Mutating a minibinder against the sensor of an ECF-type sigma factor from Bacteroidota

Target sequence: MKKTLIFGLLLSTAAVIAQPKMGDRAELEKKKEKIEAIKMAYLTDELEFTVAESQAFWPVYNELQNKEQELREQQRTSLKKLSGDEPSGKEVEKMLYSFADTHIAIEELRKSYLDDFIEVIGAKKTAQLLRAEKEFGRRMMERMTGTDRPRDRGHGPGPNGGRPMR

Starting binder sequence: DELEELFEKIELFFIYAAIKRGDDDDDLILEVLDEFREEYEAIKDSDDPIKALIDVAAGIVRHYGGDDDYEDFLDALRR

The predicted pose of the binder on its target:
């Protein structure tokens, strides 16, 4: 019987790991904030937002992201209950359909925001947004390893000229 | 240094990959990061720590993400 790796890992690791410290969670939140800052810079640059577009876009985008996160959190909580109690075959069946229903709810949520995005950035940039989101992971690694073109984009002193280097 | 910067970049990639997959349970993420840090400490004084770090990270990606994420990870690091 094949279980999803996520299911098996959650159960196994929760049983054996040391309790995370409060400082570790705070550090994780700072790293998540850094990822979000990188994503904001990436989307702003890729979609060439004006100031007006940025001011209108980000509240709408963040609202959608929060609602998606709420749906995913509900799904994760349901999965932990089943995994913790060795679910019956009927419980697993209900879970399979709940997965499909959650996926549909997320796609319906995304569809319900298209008019809002189109109003604030237009249809072309909305399509570019969807493409850019699919590519962000790859582009995040590229930006972190360096620039792909020298446009003199120094976003502050990269190497600090006042500090000894080498 | 270069090794520590690479370690931190890979940490951000692991966090992002978990969020994108919907596996953004903080306890699971912290366990993956703890495993990665333990492996880093074991190899940081080796003869070729950059290569060793890439190999460790790729193993973690393959274990949790499957073969497609593994190839995407390697492609991102080789640029």
């Amino acid at each position: 019987m094949k279980k999803t790796l996520i299911f098996g890992l959650l159960l196994s690791t929760a049983a054996v790991i040391a309790q995370p410290k409060m400082g570790d969670r705070a550090e994780l939140e700072k790293k998540k904030e850094k990822i979000e800052a990188i994503k904001m810079a990436y989307l702003t640059d890729e979609l060439e937002f004006t100031v007006a577009e940025s001011q209108a876009f980000w509240p709408v985008y963040n609202e959608l992201q929060n609602k998606e996160q709420e749906l995913r959190e509900q799904q994760r909580t349901s999965l932990k209950k089943l995994s913790g109690d060795e679910p019956s075959g009927k419980e697993v069946e209900k879970m399979l359909y709940s997965f499909a229903d959650t996926h549909i709810a997320i796609e319906e949520l995304r569809k319900s925001y298209l008019d809002d995005f189109i109003e604030v950035i237009g249809a072309k940039k909305t399509a570019q947004l969807l493409r850019a989101e699919k590519e962000f992971g790859r582009r995040m690694m590229e930006r972190m390893t360096g620039t792909d073109r020298p446009r003199d984009r120094g976003h502050g002193p990269g190497p600090n000229g006042g500090r000894p280097m080498r | 240094d270069e090794l520590e910067e690479l370690f931190e970049k890979i940490e951000l990639f692991f966090i992002y990959a978990a969020i994108k997959r919907g596996d953004d349970d903080d306890d699971l993420i912290l366990e993956v990061l703890d495993e990665f840090r333990e492996e880093y400490e074991a190899i940081k004084d080796s003869d070729d720590p950059i290569k060793a770090l890439i190999d460790v990270a790729a193993g973690i990606v393959r274990h949790y993400g499957g073969d497609d994420d593994y190839e995407d990870f390697l492609d991102a690091l080789r640029r």

All structures and effects on binding described here are computed predictions, not laboratory measurements.

1. Q: Is mutating the binder's tyrosine 16 to tryptophan and aspartate 24 to phenylalanine a gain or a loss for binding? A: A predicted gain, so this variant becomes the parent sequence for the next round. In helix 1, Trp16 meets the same target residues as tyrosine: Ile35, Phe136, Gly137 and Met140. Its larger ring may cover that nonpolar patch better. Loop position 24 trades a salt bridge with target Arg76 for a glancing contact. The pose shifts, and neither mutation can be credited alone.

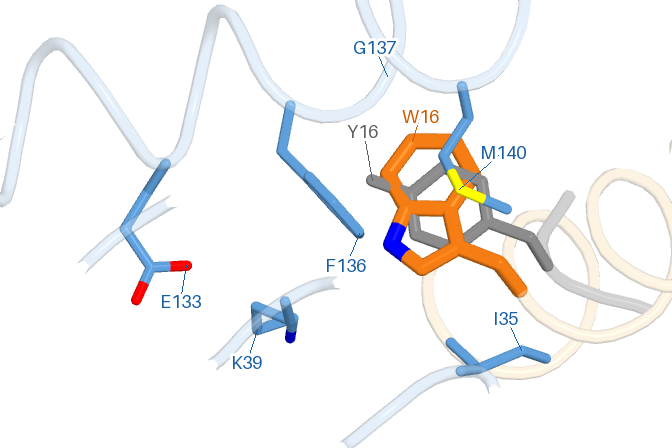
Tyrosine 16 to tryptophan near target Ile35, Phe136 and Met140, with the old side chain gray, the new one orange and target residues blue. Throughout, dashed lines are the polar contacts of just the one model drawn; the description keeps to bonds found in a majority of the models.

2. Q: With leucine 12 to methionine and isoleucine 29 to threonine, does the binder lose or gain affinity? A: It is predicted to lose affinity, and the parent stays. Met12 in helix 1 still lies against target Lys31, Lys34 and Ile35, and Thr29 in helix 2 still meets target Leu28. These unchanged partners do not explain the loss, though a more flexible or more polar side chain may fit less snugly.

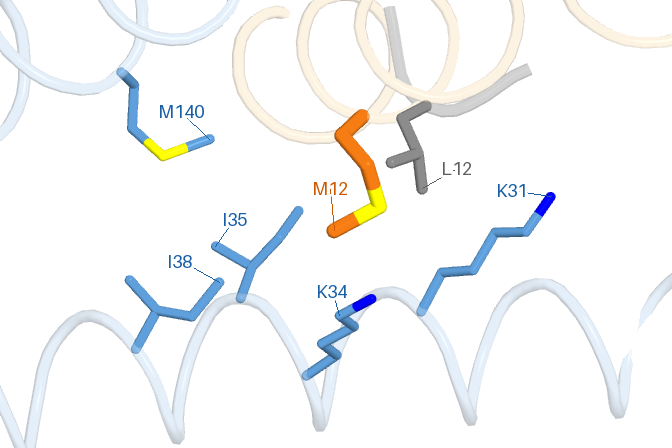
Leucine 12 to methionine beside target Lys31, Lys34 and Ile35.

3. Q: Is leucine 6 to isoleucine, with glutamate 31 to leucine, harmful or helpful? A: Neither, by prediction, so the parent is kept. Position 6 in helix 1 firms up its contact with target Met144 while binder Phe13 loses that partner. Position 31 in helix 2 lets go of target Ala14 and Ala18. These changes may cancel.

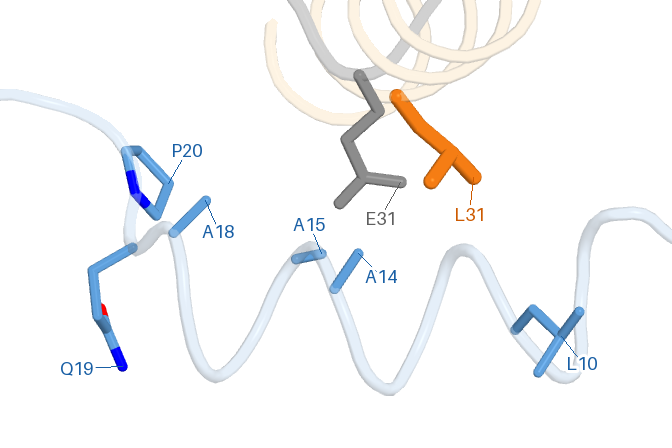
Glutamate 31 to leucine near target Ala14 and Ala18.

4. Q: Would you call isoleucine 29 to leucine, with leucine 30 to alanine, a gain or a loss? A: A predicted loss, and both are dropped. Position 29 keeps its contact with target Leu28. Its helix 2 neighbor Leu30 rests on target Pro20, Asp24, Arg25 and Leu28, whereas alanine only grazes target Gly23. Losing that broad contact is a likely cost.

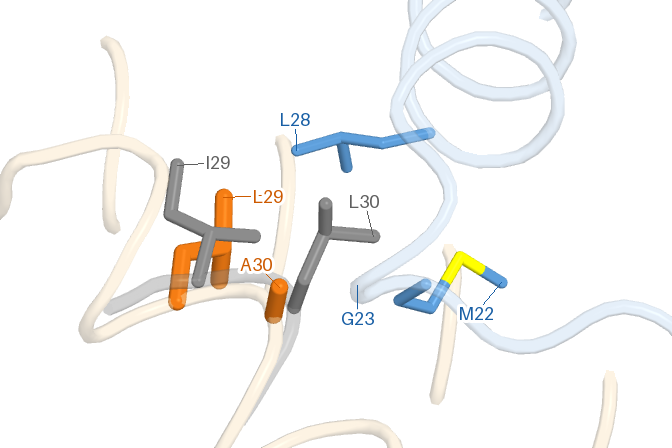
Leucine 30 to alanine and isoleucine 29 to leucine near target Gly23 and Leu28, with the old binder laid onto the new pose.

5. Q: Does affinity fall or rise with phenylalanine 13 to valine and aspartate 27 to tryptophan? A: Modelled affinity falls, so the parent stands. In helix 1, the smaller Val13 keeps target Met144 but exchanges Met141 for Met140. In helix 2, Trp27 lies on target Gln19 and Pro20, giving up aspartate's salt bridge to target Arg25. Binder Gly22 also loses its backbone hydrogen bond to target Arg76. The new packing apparently does not compensate.

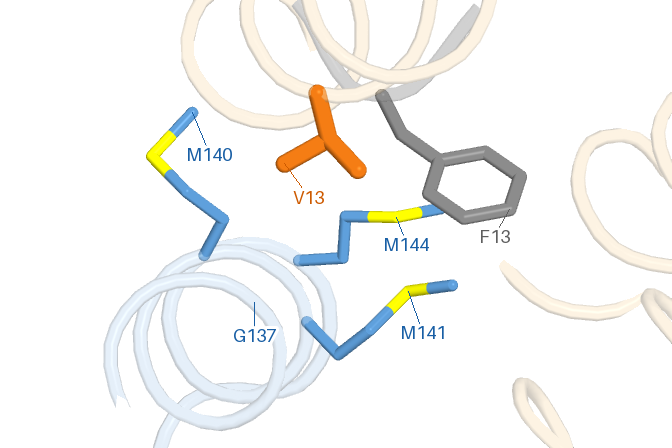
Phenylalanine 13 to valine among target Met140, Met141 and Met144.

6. Q: Is leucine 12 to asparagine, with isoleucine 15 to tyrosine, harmful or helpful? A: Very harmful, the prediction suggests. No reliable complex emerges, and the variant is discarded. In the parent, both helix 1 residues press on target Lys31 and Ile35, with Leu12 also reaching Lys34 and Ile15 reaching Leu28. Lysine's hydrocarbon stem helps make this surface nonpolar, so asparagine may be too polar and tyrosine too bulky.

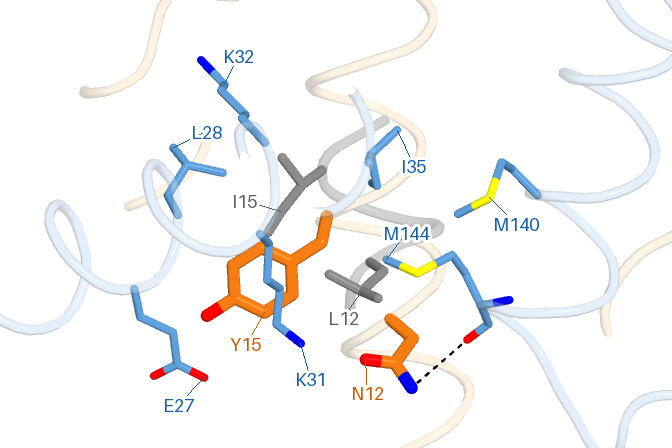
Isoleucine 15 to tyrosine and leucine 12 to asparagine near target Leu28, Lys31 and Ile35.

7. Q: Is leucine 12 to valine, with tyrosine 64 to glutamate, a gain or a loss? A: A large predicted loss, with no trustworthy pose, so the parent remains. Valine may be too short for leucine's contacts with target Lys31, Lys34 and Ile35. Tyr64 in helix 3 has no stable target contact in this parent, but a charge there could disturb the binder's own fold.

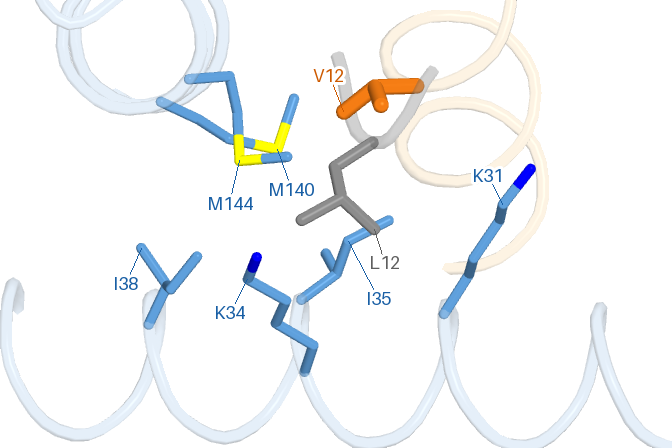
Leucine 12 to valine near target Lys31, Lys34 and Ile35.

8. Q: Does the binder lose or gain affinity with phenylalanine 24 to isoleucine and aspartate 25 to phenylalanine? A: It is expected to lose a great deal, and neither mutation is kept. Its placement becomes uncertain. In the parent's loop, Phe24 only brushes target Arg76, while Asp25 rests against it and forms a salt bridge with target Lys80. Removing an acid from this basic patch is a plausible cause.

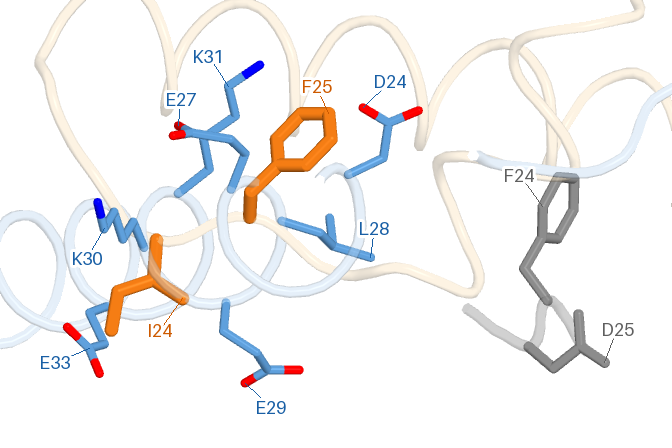
Aspartate 25 to phenylalanine and phenylalanine 24 to isoleucine near target Leu28, Glu29 and Lys31, with the variant laid onto the earlier design's pose.

9. Q: Is valine 56 to isoleucine, with aspartate 69 to glutamine, harmful or helpful? A: Helpful, by prediction, and both enter the parent sequence. Position 56 in helix 3 has no lasting target contact either way, while position 69 in helix 4 now lightly touches target Gly137 and Met141. The benefit may come indirectly from a shifted pose. Binder Glu8 gains a salt bridge to target Lys34, binder Lys9 and Phe13 gain packing, and like charges move apart, including binder Asp34 and target Asp24.

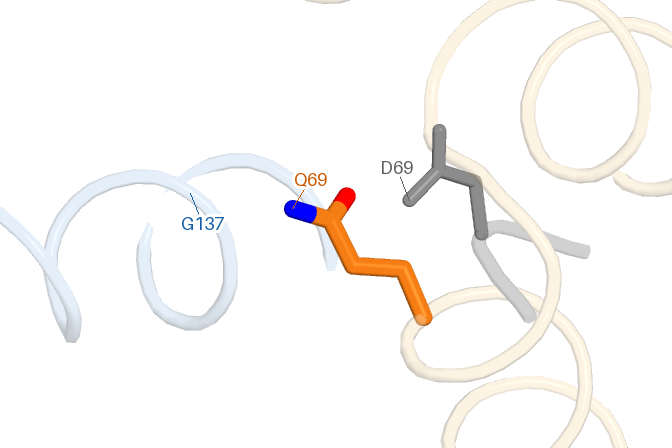
Aspartate 69 to glutamine near target Gly137, with the old binder laid onto the new pose.

10. Q: Would you judge glycine 22 to leucine, with aspartate 23 to glycine, a gain or a loss? A: A large predicted loss, leaving no dependable pose, so the parent holds. Its Gly22 backbone hydrogen-bonds to target Arg76, which its Asp23 only skims. Glycine allows backbone angles that leucine disfavors, so moving it may reshape the loop.

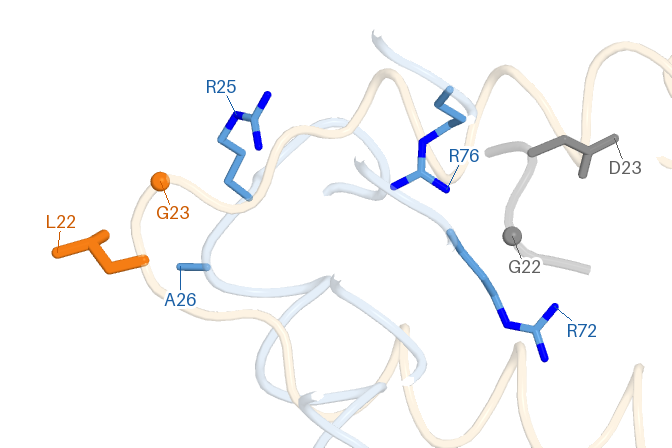
Glycine 22 to leucine and aspartate 23 to glycine near target Arg72 and Arg76, with the variant laid onto the earlier design's pose.

11. Q: Does affinity fall or rise with aspartate 23 to glycine and phenylalanine 73 to tryptophan? A: Computed affinity falls sharply, and the variant is set aside. Position 23 still just grazes target Arg76. In helix 4, Phe73 covers target Met141, Met144 and Thr145, but Trp73 meets only Gly137. Binder Glu8 and Lys9 lose their holds on target Lys34 and Arg143. Gly23 features in this loss and the previous one, so it may loosen the loop.

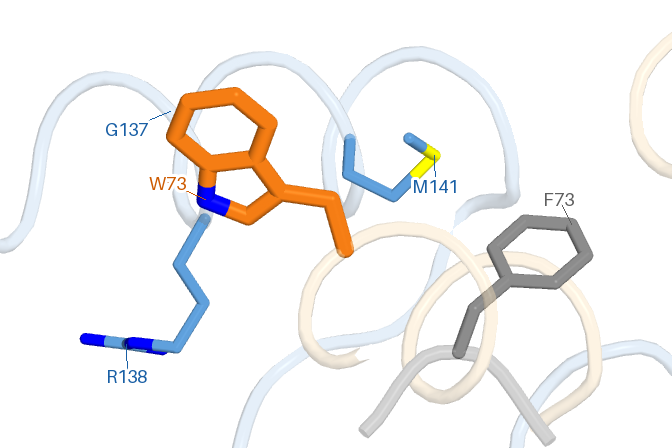
Phenylalanine 73 to tryptophan near target Gly137, Arg138 and Met141, with the old binder laid onto the new pose.

12. Q: Is isoleucine 29 to leucine, with phenylalanine 73 to tryptophan, harmful or helpful? A: Harmful, as modelled, so the parent is unchanged. Leu29 preserves the contact with target Leu28, but in the shifted pose Trp73 finds no consistent partner. Losing phenylalanine's packing on the target's methionines may account for the decline.

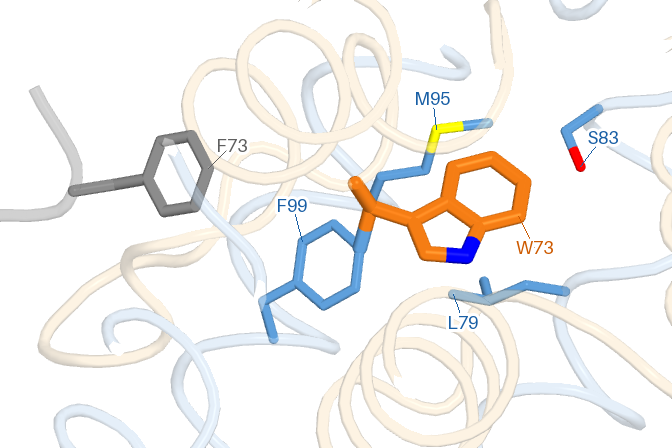
Phenylalanine 73 to tryptophan with target Leu79, Met95 and Phe99 drawn and the old binder laid onto the new pose.

13. Q: Is leucine 12 to methionine, with lysine 20 to isoleucine, a gain or a loss? A: A large predicted loss, and neither is retained. Met12 again keeps leucine's partners. Lys20, at the end of helix 1, bonds to target Arg72 through its backbone, whereas Ile20 makes no persistent contact. Since that bond does not use the side chain, the mutations probably break it by shifting the binder.

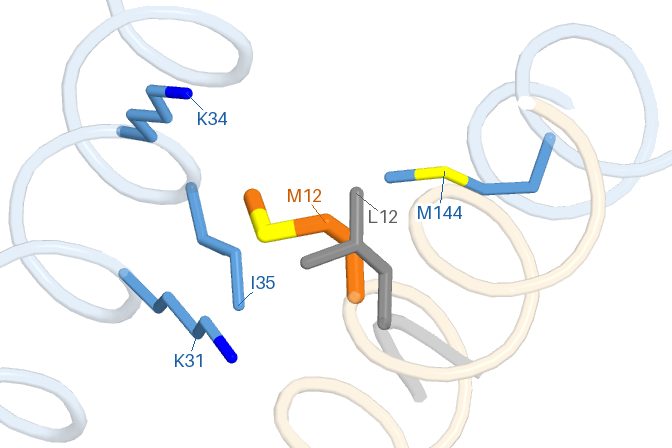
Leucine 12 to methionine beside target Lys31, Lys34 and Ile35, with the old binder laid onto the new pose.

14. Q: Does the binder lose or gain affinity with isoleucine 19 to glutamine and phenylalanine 73 to tryptophan? A: It is predicted to gain, and this becomes the parent sequence. Position 19 in helix 1 stops packing against target Lys32, and its backbone hydrogen-bonds to target Arg76, as do those of binder Arg21 and Phe24. Trp73 now lies across target Gly137, Arg138 and Met141. These gains apparently outweigh lost contacts from binder Glu8 and Lys9. Given rounds 11 and 12, tryptophan's value seems to depend on the accompanying mutation and the pose.

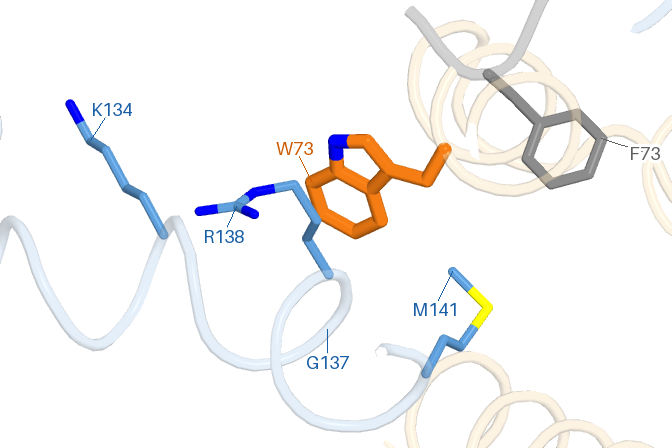
Phenylalanine 73 to tryptophan near target Gly137, Arg138 and Met141, with the old binder laid onto the new pose.

15. Q: Is arginine 21 to phenylalanine, with isoleucine 29 to valine, harmful or helpful? A: Very harmful, by prediction, so the parent stays. Val29 still meets target Leu28, but Phe21 in the loop merely brushes target Arg72. The backbone bonds from positions 19, 21 and 24 to target Arg76 disappear, along with binder Asp23's contact with target Phe99. New packing on target Met144 seems unable to offset the displaced loop.

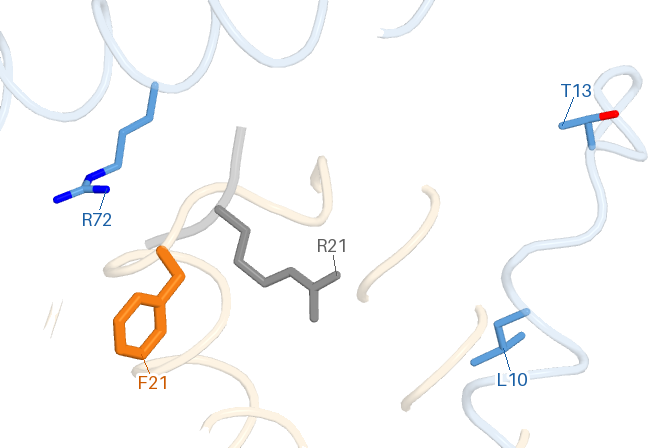
Arginine 21 to phenylalanine near target Leu10, Thr13 and Arg72.

The best design comes from round 14 and is predicted to bind far better than the start. It carries Trp16, Gln19, Phe24, Ile56, Gln69 and Trp73.

Final binder sequence: DELEELFEKIELFFIWAAQKRGDFDDDLILEVLDEFREEYEAIKDSDDPIKALIDIAAGIVRHYGGDDQYEDWLDALRR

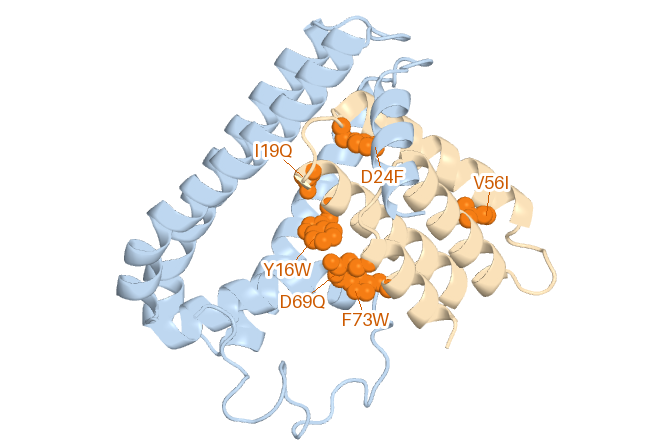
The final complex, with the target pale blue, the binder pale orange and side chains that differ from the start as orange spheres.

What does this target want from a binder? Mutations come in pairs, so preferences at single positions are inferences. The predictions favor a nonpolar face on helix 1, with Leu12 and Ile15 against target Lys31 and Ile35, and aromatic Phe13 and Trp16 against the patch from target Phe136 to Met141. Binder Ile29 and Leu30 cover target Leu28, while Trp73, Leu74 and Leu77 gather around target Met141, though the tryptophan suits only some poses.

They also favor a stretch from binder Gln19 to Phe24 that offers its backbone to target Arg72 and Arg76. Acids supply salt bridges around these contacts: binder Glu11 to target Lys31, Asp25 to Lys80, Asp26 to Lys32, and both Asp26 and Asp27 to Arg25. The predictions argue against replacing binder Leu12 or Ile29, shrinking Phe13 or Leu30, putting glycine at position 23, or placing large nonpolar side chains at positions 20 to 22, 25 or 27.